The starting design was a 74-residue minibinder that laid two of its three helices, the first and the third, against the target, the V-type proton ATPase subunit d 1 of a bony fish. This protein belongs to the proton pump that acidifies compartments inside cells.

Target sequence: MPIFSELYFNVDNGYLEGLVRGFKAGILSQGDYLNLVQCETLEDLKLHLQSTDYGSFLANEASPLTVSVIDDKLKEKMVVEFRHMRNQSYEPLASFMDFITVFYAYVKLKEQECRNIVWIAECIAQRHRAKIDNYIPIF

Starting design: MTPKEKKEADKLLKEAEKEFKQIDKKYANASKSEKKKKLKEKQKVAKKYSLKVGKVAGPEYIEVVYTTLLAYYA

Modelled complex:
């Protein structure tokens, strides 16, 4: 059962509903994953990720890219993103605990998404195409 | 979670925020080596309040609170 569909069903506050929709929009879609698994090089992967919310997070990294660099930059990106949500989330009528439960779902989904990207990157780097779509689907 | 448990959890989370802000103030001019110490102190606060919310609202909330407090305040 998808975490966001359960949270969306249980949310009866306009602020929380908007928060869930915003978080969901920041998660890679199935179409995004289909594009990622078609990449033949890590540089291809970088270019596809530039069209997503990840943007140019690898722009300043030296060629050739490695999975280790991608993993490190993904972790850095997530710290920055969660911090930005701290600075812009809030306020007014929702319980802090309600926000925490919605944000928890987002954090867990983004963590799995990063693991999926690293898995795909590893399969590309090692030319292990047979298992490249063995990531854990989010949606 | 009942409305009463939610209100108690909210009070605990506001207390946690104050402790996180105190840590930020304590380490406002931290060197790179002190940033590891800052994170460890924040992990202790996140653990403390995750357990407190777990006692009030149920153990299923322990991981939820711990994870989100670190993501939000670290």
């Amino acid at each position: 059962m998808p975490i966001f569909s359960e949270l969306y069903f249980n949310v009866d506050n306009g602020y929380l509903e908007g928060l869930v929709r915003g978080f969901k929009a920041g998660i890679l879609s199935q179409g995004d994953y289909l594009n990622l698994v078609q990449c033949e090089t890590l540089e291809d992967l970088k270019l596809h990720l530039q069209s997503t919310d990840y943007g140019s997070f690898l722009a300043n990294e030296a060629s050739p890219l490695t999975v280790s660099v991608i993993d490190d930059k993904l972790k850095e990106k997530m710290v920055v993103e969660f911090r930005h949500m701290r600075n812009q989330s809030y306020e007014p009528l929702a319980s802090f605990m309600d926000f925490i439960t919605v944000f928890y779902a987002y954090v867990k989904l983004k963590e799995q998404e990063c693991r999926n990207i690293v898995w795909i990157a590893e399969c590309i780097a090692q030319r292990h195409r047979a298992k490249i779509d063995n990531y854990i689907p989010i949606f | 979670m009942t409305p009463k448990e939610k209100k108690e959890a909210d009070k605990l989370l506001k207390e946690a925020e104050k402790e996180f802000k105190q840590i930020d103030k304590k380490y406002a001019n931290a060197s790179k080596s002190e940033k590891k110490k800052k994170l460890k102190e924040k992990q202790k606060v996140a653990k403390k309040y995750s357990l407190k919310v777990g006692k009030v609202a149920g153990p299923e909330y322990i991981e939820v609170v711990y994870t989100t407090l670190l993501a939000y305040y670290a």

Structures and binding effects alike were computed from models of the complex, and nothing was measured.

In the modelled complex, the binder covered a largely greasy helical surface on the target, built from Phe96, Met97, Ile100, Phe103 and Tyr104, with Phe82 and Arg86 on a neighboring helix. From the binder's first helix, Leu13 lay on target Phe96 and Met97, Ala9 touched Met97, Asp10 hydrogen-bonded to Ser95 and to the backbone of Phe96 and Met97, and Lys6 formed a salt bridge with Asp98. From the third helix, Val64, Thr68, Ala71 and Tyr72 covered the greasy center, while Glu63 paired with target Lys108 at the edge. The second helix contributed little beyond Lys42, whose positive charge sat near that of target Arg86.

The first mutant carried Met1→Phe/Leu13→Pro. Met1, in the binder's leading loop, had rested on target Met97, and Leu13, in the first helix, had covered Phe96 and Met97. The pair of replacements appeared strongly detrimental to predicted binding, and the starting design remained the current lead. The model could not place the mutant dependably, so its new contacts are unknown. Proline tends to disrupt helices, which may have contributed, but the two changes were not separated.

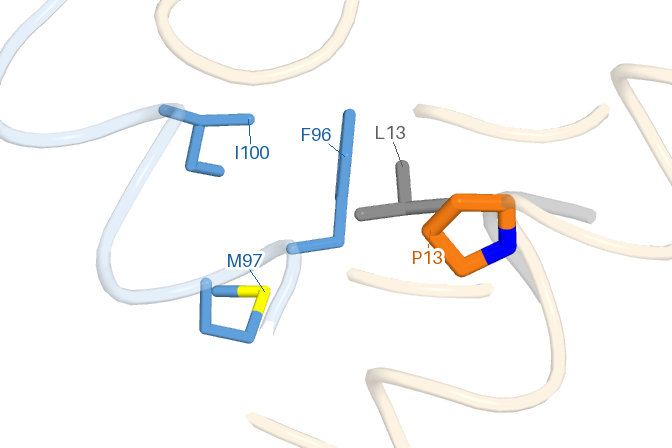
Close-up of Leu13→Pro, with the old side chain in gray, the new one in orange and target Phe96, Met97 and Ile100 in blue. Dashes in these pictures mark polar contacts in a single prediction; the text counts only contacts that most of the models share.

The next mutant, Tyr61→Phe/Glu63→Tyr, altered the third helix. Tyr61 had touched target Met97; Glu63 had hydrogen-bonded to Tyr104, packed against it and formed a salt bridge with Lys108. After these replacements, the binder was predicted to bind far more loosely, and the lead was kept. No reliable position was obtained for either new side chain. Losing the negative charge opposite Lys108 was a plausible cause, although the change at Tyr61 could not be excluded.

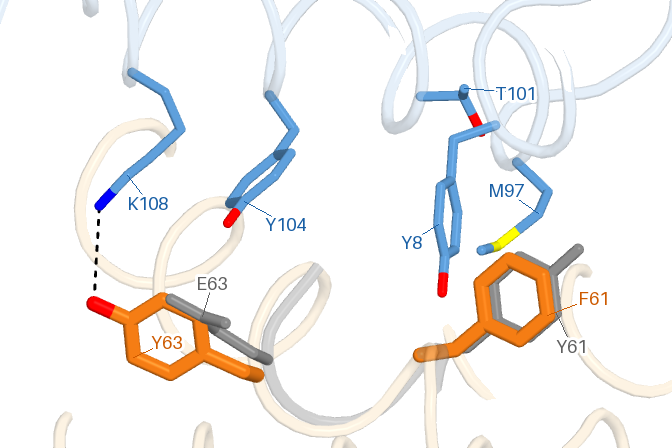
Close-up of Tyr61→Phe/Glu63→Tyr beside target Tyr8, Met97, Thr101, Tyr104 and Lys108.

Asp10→Tyr was then made alone. In the first helix, the Asp10 side chain had hydrogen-bonded to target Ser95 and to the backbone of Phe96 and Met97. Against the target, this replacement made for a much worse binder by prediction, and Asp10 stayed in the lead. The modelled placement of the mutant was too uncertain to yield contacts. Tyrosine is larger and uncharged, so it probably could not stand in for the compact, hydrogen-bonding carboxylate.

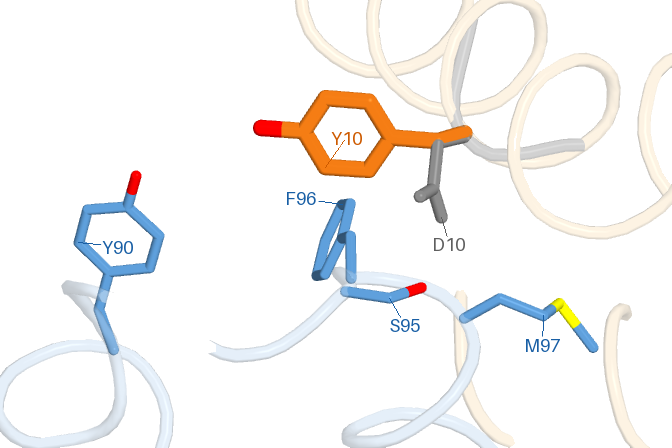
Close-up of Asp10→Tyr, with the mutant laid onto the earlier design's pose, near target Tyr90, Ser95, Phe96 and Met97.

The Glu63→Lys/Thr67→Gln mutant returned to the third helix. Glu63 still held its salt bridge with target Lys108 and its hydrogen bond to Tyr104, and Thr67, one turn further along, packed on the same tyrosine. The two replacements were predicted to render the binder less potent than the current lead, which was therefore retained. The resulting interface could not be modelled with confidence. Lysine at position 63 would have set a positive charge near Lys108, and the likely repulsion fits the loss, though Gln67 may have shared in it.

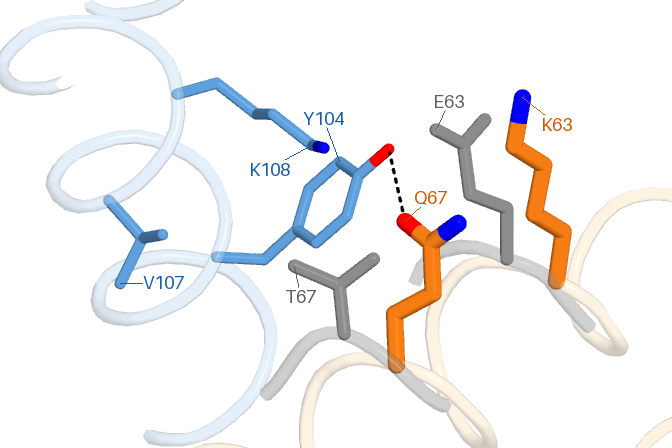
Close-up of Glu63→Lys/Thr67→Gln near target Tyr104, Val107 and Lys108.

Ala9→Ile/Ala71→Leu enlarged two small residues. Ala9, in the first helix, had lain on target Met97, and Ala71, in the third, had sat between Phe82 and Phe103. When the mutant was compared with the current lead, its predicted binding was judged far worse, and both alanines were kept. Where the larger side chains would settle remained unclear in the model. A shortage of room at one or both sites was a reasonable inference, but this pair could not show which.

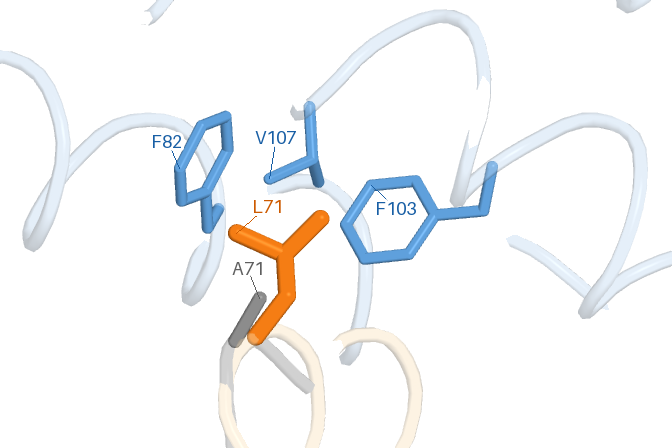
Close-up of Ala71→Leu, with the mutant laid onto the earlier design's pose, near target Phe82, Phe103 and Val107.

Val64→Arg/Thr68→Glu brought charge to the middle of the third helix. Val64 had packed on target Thr101 and Tyr104, and Thr68 on Ile100, Phe103 and Tyr104. The replacements likely made the binder much looser than the current lead, again by prediction, and neither was carried forward. The model offered no trustworthy arrangement of the new residues. Charged side chains generally pay a cost when buried among greasy ones, which may explain the result without assigning it to either site.

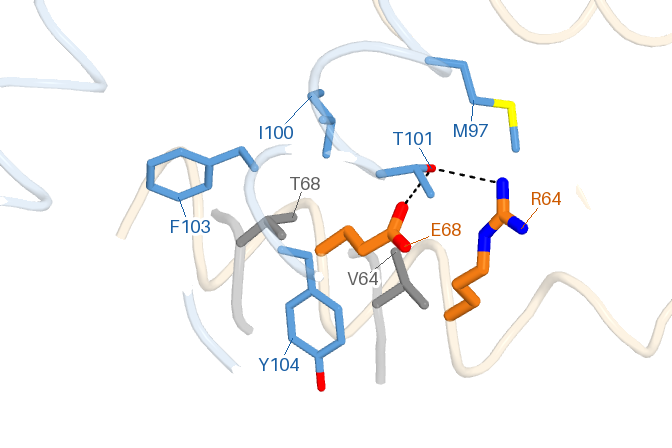
Close-up of Val64→Arg/Thr68→Glu beside target Met97, Ile100, Thr101, Phe103 and Tyr104.

In the next mutant, Thr67→Ile/Tyr72→Phe, both replacements removed a hydroxyl. Thr67 had packed on target Tyr104. Near the end of the third helix, Tyr72 had packed on Arg86, Phe96, Phe99 and Phe103, while its side chain hydrogen-bonded to the backbone of Arg86 and its own backbone also hydrogen-bonded to that residue. The change appeared inconsequential for predicted binding, and the lead stayed as it was. Ile67 added contact with Val107, while Phe72 kept the packing and the backbone hydrogen bond but lost the one made by the side chain. The extra greasy contact may have offset that loss, or neither may have mattered much.

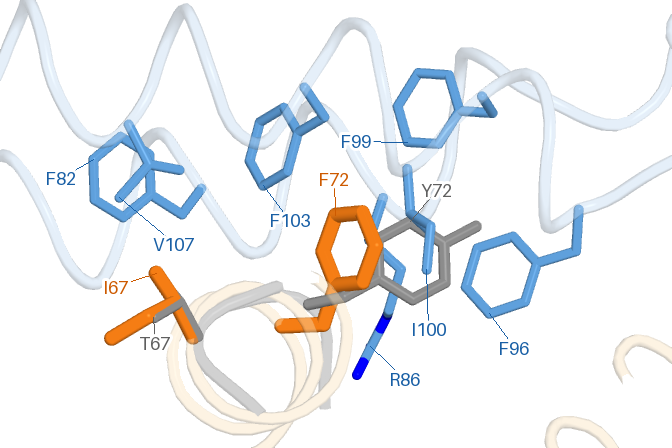
Close-up of Thr67→Ile/Tyr72→Phe near target Phe82, Arg86, Phe96, Phe99, Ile100, Phe103 and Val107.

Ala9→Val tested a smaller enlargement, this time alone. Ala9 still rested on target Met97. After the replacement, the binder was predicted to bind more loosely, and Ala9 was retained. No firm position emerged for the valine. Since the two edits differed only in how much bulk they added at this site, limited space beside Met97 was the simplest inference.

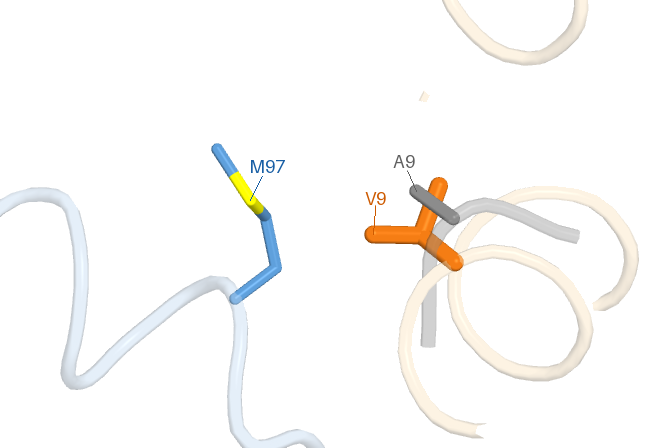
Close-up of Ala9→Val beside target Met97.

Tyr72→Leu exchanged the same aromatic residue for a smaller, wholly greasy one. Tyr72 had made the contacts with target Arg86, Phe96, Phe99 and Phe103 described above, including its side-chain hydrogen bond. Against the target, the replacement made for a far better binder by prediction, and Leu72 was carried forward in a new current lead. Leu72 packed on Met85, Arg86, Phe99 and Phe103, giving up Phe96, while the backbone of Ala74 gained a hydrogen bond to Arg83. Because Phe72 had brought no clear change in its own pairing, loss of the hydroxyl alone seemed an insufficient explanation; the smaller, flexible side chain may have suited the pocket better.

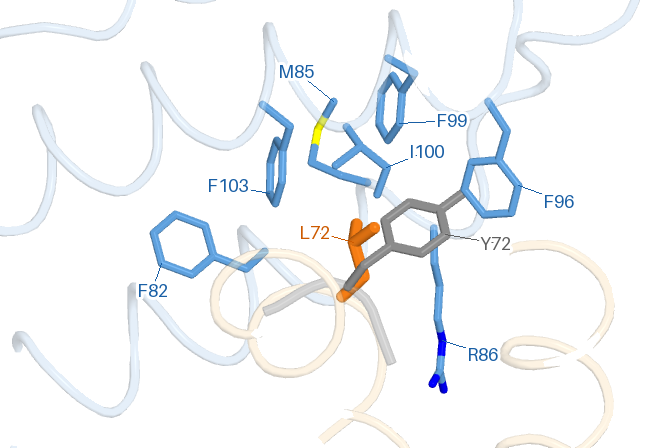
Close-up of Tyr72→Leu among target Phe82, Met85, Arg86, Phe96, Phe99, Ile100 and Phe103.

Leu13→Lys/Leu72→Ile was built on that lead. Leu13 covered target Phe96 and Met97, and Leu72 had the contacts just described. The mutant was predicted to be far less potent than the current lead, so both leucines stayed. Its interface could not be placed reliably. A lysine charge set against Phe96 and Met97 was a likely burden, but the branched Ile72 might also have fitted poorly, and the pair left the question open.

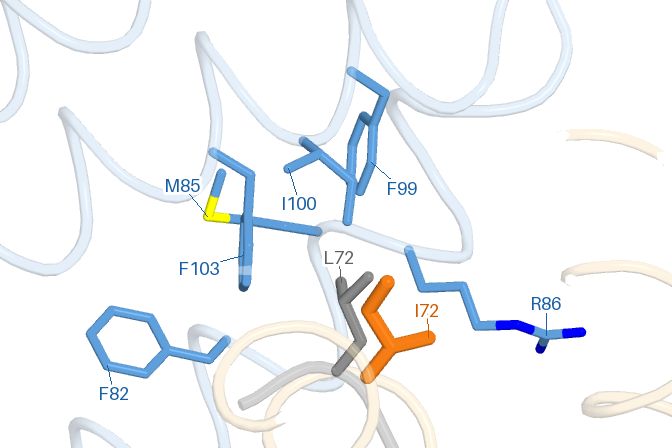
Close-up of Leu72→Ile near target Phe82, Met85, Arg86, Phe99, Ile100 and Phe103.

Lys14→Tyr addressed the edge of the first helix, where Lys14 formed a salt bridge with target Glu91 and packed on Phe96. When it was set against the current lead, predicted binding was judged equivalent, and Lys14 was kept. Tyr14 hydrogen-bonded to Tyr90 and packed on Tyr90 and Phe96. A new aromatic contact had apparently compensated for the lost charge pairing.

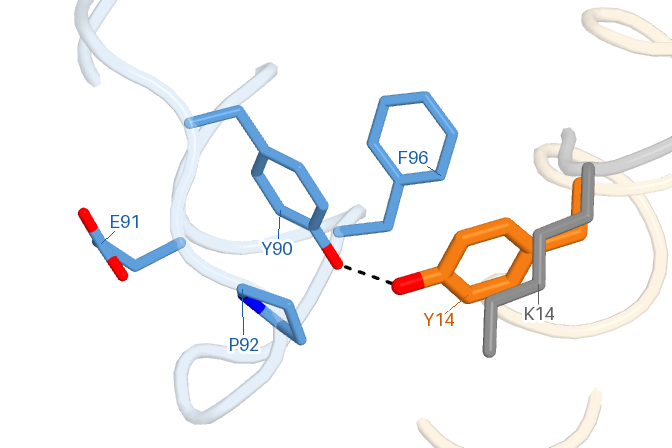
Close-up of Lys14→Tyr beside target Tyr90, Glu91, Pro92 and Phe96.

Val64→Ile/Ala74→Gln combined a slightly larger greasy residue in the third helix with a polar one in the trailing loop. Val64 had packed on target Tyr104, and the backbone of Ala74 had hydrogen-bonded to Arg83. The replacements likely made the binder tighter than the current lead, according to the prediction, and both were carried forward. Ile64 still packed on Tyr104, while Gln74 packed on Val79 in place of the backbone hydrogen bond. Elsewhere, Leu13 gained contact with Ile100. These modest shifts did not clearly explain the gain, nor did they show which replacement mattered.

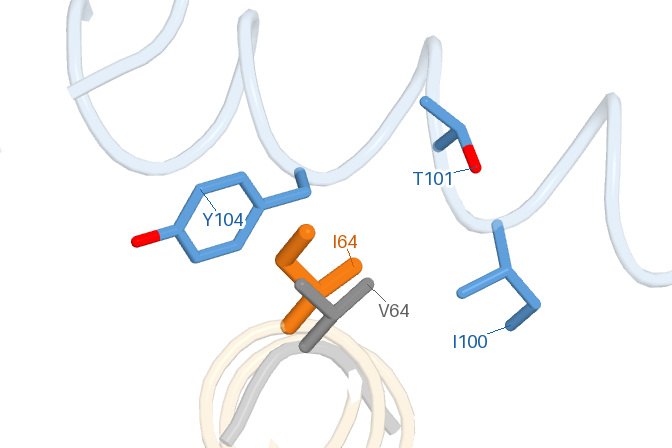
Close-up of Val64→Ile beside target Ile100, Thr101 and Tyr104.

Lys14→Tyr was then combined with Ala57→Val. In this lead, Lys14 only grazed target Phe96, and Ala57, in the second helix, had no steady contact with the target. The pair appeared inconsequential for predicted binding and was not carried forward. Tyr14 packed on Tyr90 and Phe96, and Val57 came just within reach of Met97. The extra contact at this rim seemed to be worth little.

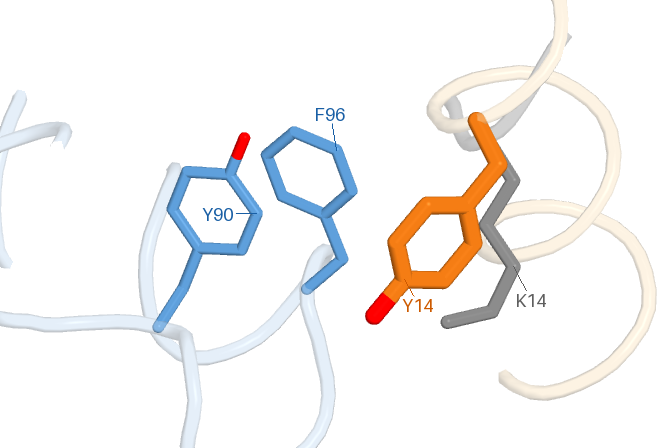
Close-up of Lys14→Tyr beside target Tyr90 and Phe96.

Ile64→Val/Thr68→Ala restored the original valine and trimmed its neighbor one turn along the third helix. Ile64 had packed on target Tyr104, and Thr68 on Ile100 and Phe103. After these replacements, the binder was predicted to bind more tightly, and both entered the current lead. Val64 kept its contact with Tyr104, while Ala68 touched Ile100 and Tyr104. Removing a polar hydroxyl from greasy surroundings may have helped, although the return to valine was not tested separately.

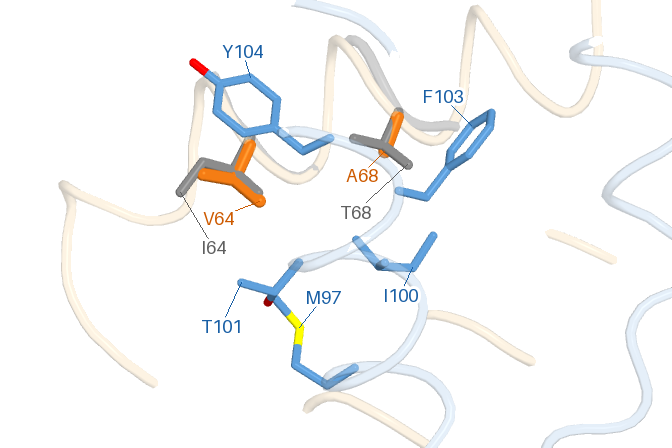
Close-up of Ile64→Val/Thr68→Ala near target Met97, Ile100, Thr101, Phe103 and Tyr104.

Val64→Ile/Ala68→Ile enlarged the same two positions. Val64 was packing on target Tyr104, and Ala68 on Ile100 and Tyr104. Against the target, the pair made for a far worse binder by prediction, and the lead was unchanged. This happened even though Ile68 touched Phe96, Ile100, Phe103 and Tyr104, and Ile64 reached Ile100 as well as Tyr104. Crowding was a likely cause. Ile64 had been present in an earlier lead, so suspicion fell more on Ile68, without proof.

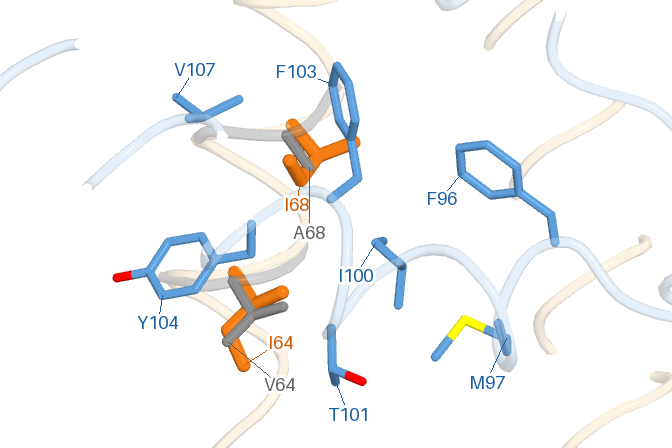
Close-up of Val64→Ile/Ala68→Ile among target Phe96, Met97, Ile100, Thr101, Phe103, Tyr104 and Val107.

Lys6→Tyr/Glu17→Met modified both ends of the first helix's contact surface. Lys6 packed on target Ser95 and Asp98 and formed a salt bridge with Asp98; Glu17 only skimmed Phe96. The mutant was predicted to be less potent than the current lead, and neither change was kept. Tyr6 hydrogen-bonded to Ser95 and Asp98 and also packed on Met97, while Met17 packed on Tyr90 and Phe96. The added contacts may not have repaid the loss of charge pairing with Asp98, but the replacements were not tested apart.

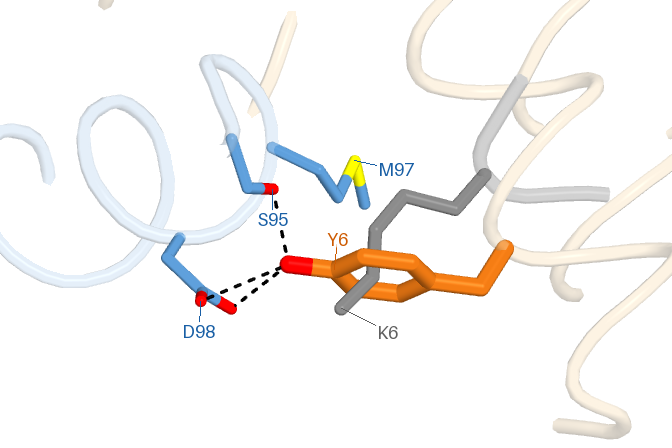
Close-up of Lys6→Tyr beside target Ser95, Met97 and Asp98.

Asp10→Tyr was tried again, now on the improved background. Asp10 packed on target Ser95 and Phe96, and its side chain hydrogen-bonded to the backbone of Phe96 and Met97. When the mutant was compared with the current lead, its predicted binding was judged far worse, and Asp10 remained. This time the contacts could be read: Tyr10 packed on Leu93 and Phe96 but made none of the former hydrogen bonds. Their loss was the most likely reason.

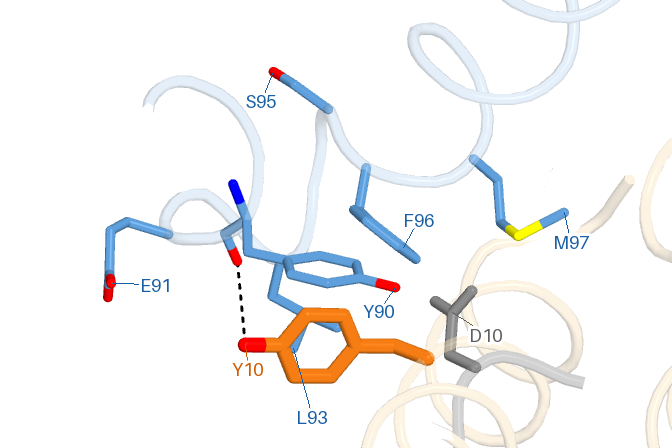
Close-up of Asp10→Tyr near target Tyr90, Glu91, Leu93, Ser95, Phe96 and Met97.

Asp10→Glu preserved the negative charge on a longer side chain, at the position where Asp10 made those same backbone hydrogen bonds. The replacement likely made the binder looser than the current lead, again by prediction, and was not adopted. Glu10 kept the hydrogen bonds to the backbone of target Phe96 and Met97 and added one to Ser95, yet Lys6 lost its packing on Ser95 and Asp98. The extra length may have disturbed the neighboring fit, since the contacts of Glu10 itself did not account for the decline.

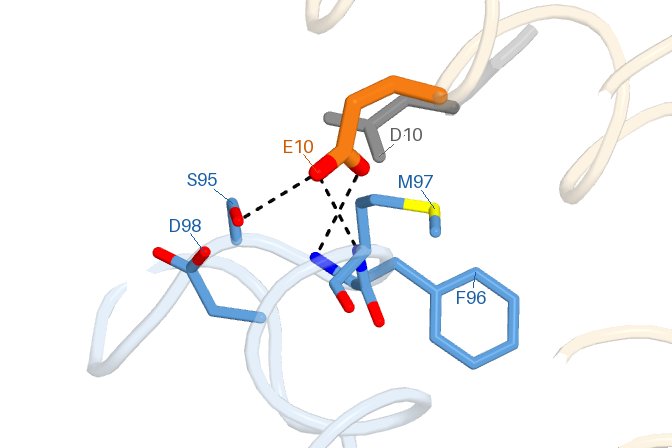
Close-up of Asp10→Glu near target Ser95, Phe96, Met97 and Asp98.

Ala57→Ile/Gln74→Ala followed. Ala57 had no steady contact with the target, and the backbone of Gln74 hydrogen-bonded to target Arg83. The pair appeared detrimental to predicted binding, and the lead was retained. Ile57 packed on Met97, and Ala74 kept the backbone hydrogen bond, but Lys14 lost its salt bridge with Glu91 and its packing on Phe96. That loss may have contributed; the share of each replacement remained unknown.

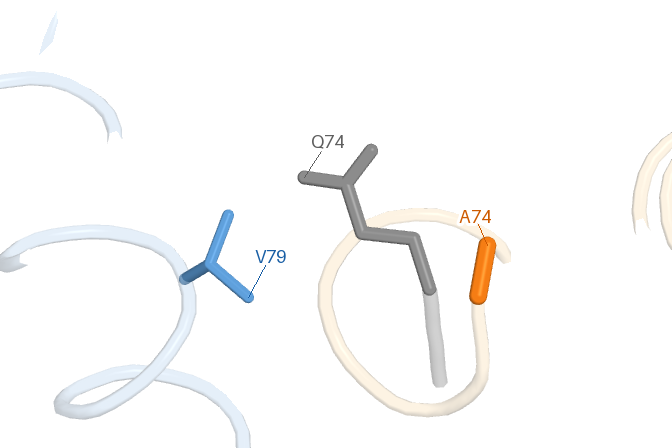
Close-up of Gln74→Ala near target Val79.

The best design overall was thus the lead established by Ile64→Val/Thr68→Ala. It differed from the starting design by Thr68→Ala, Tyr72→Leu and Ala74→Gln, and was predicted to bind far better.

Final design: MTPKEKKEADKLLKEAEKEFKQIDKKYANASKSEKKKKLKEKQKVAKKYSLKVGKVAGPEYIEVVYTALLALYQ

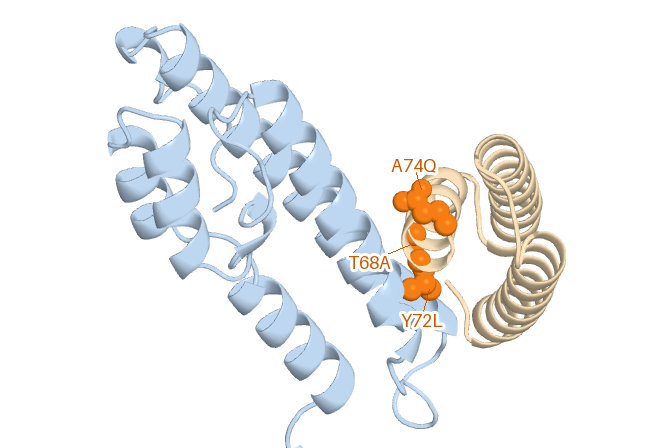
The whole final complex, with the target in pale blue, the binder in pale orange and the side chains that differ from the starting design as orange spheres.

Taken together, the predictions favored a binder that covers the target's greasy helical surface with compact, nonpolar side chains and meets its polar rim with well-placed charges. Position 72 gave the clearest lesson: leucine was favored over tyrosine beside target Met85, Arg86 and Phe103, phenylalanine brought no clear gain, and isoleucine remained doubtful because it was tried only alongside a change at Leu13. Leucine at position 13 suited Phe96, Met97 and Ile100, whereas proline and lysine there each belonged to a failing pair.

Small residues were favored where the helices ran close to the target. Alanine at position 9 was preferred to valine beside Met97, and alanine at 68 appeared in the best design, while isoleucine or glutamate at 68 occurred only in much weaker pairs. Alanine at 71 also seemed best left small, with less certainty. Valine and isoleucine at 64 both appeared in successful designs, but arginine there came with a large loss.

At the rim, aspartate at position 10 was strongly favored: tyrosine lost its hydrogen bonds to the backbone of Phe96 and Met97, and even glutamate was predicted to be worse. Glutamate at 63, facing Lys108, and lysine at 6, facing Asp98, were best kept, though their replacements were tested only in pairs. Position 14 accepted lysine or tyrosine, and glutamine at 74 accompanied a gain that could not be credited to it alone. The main things to avoid were bulk in tight places, charge against the greasy center, and the loss of matched polar contacts for the sake of more packing.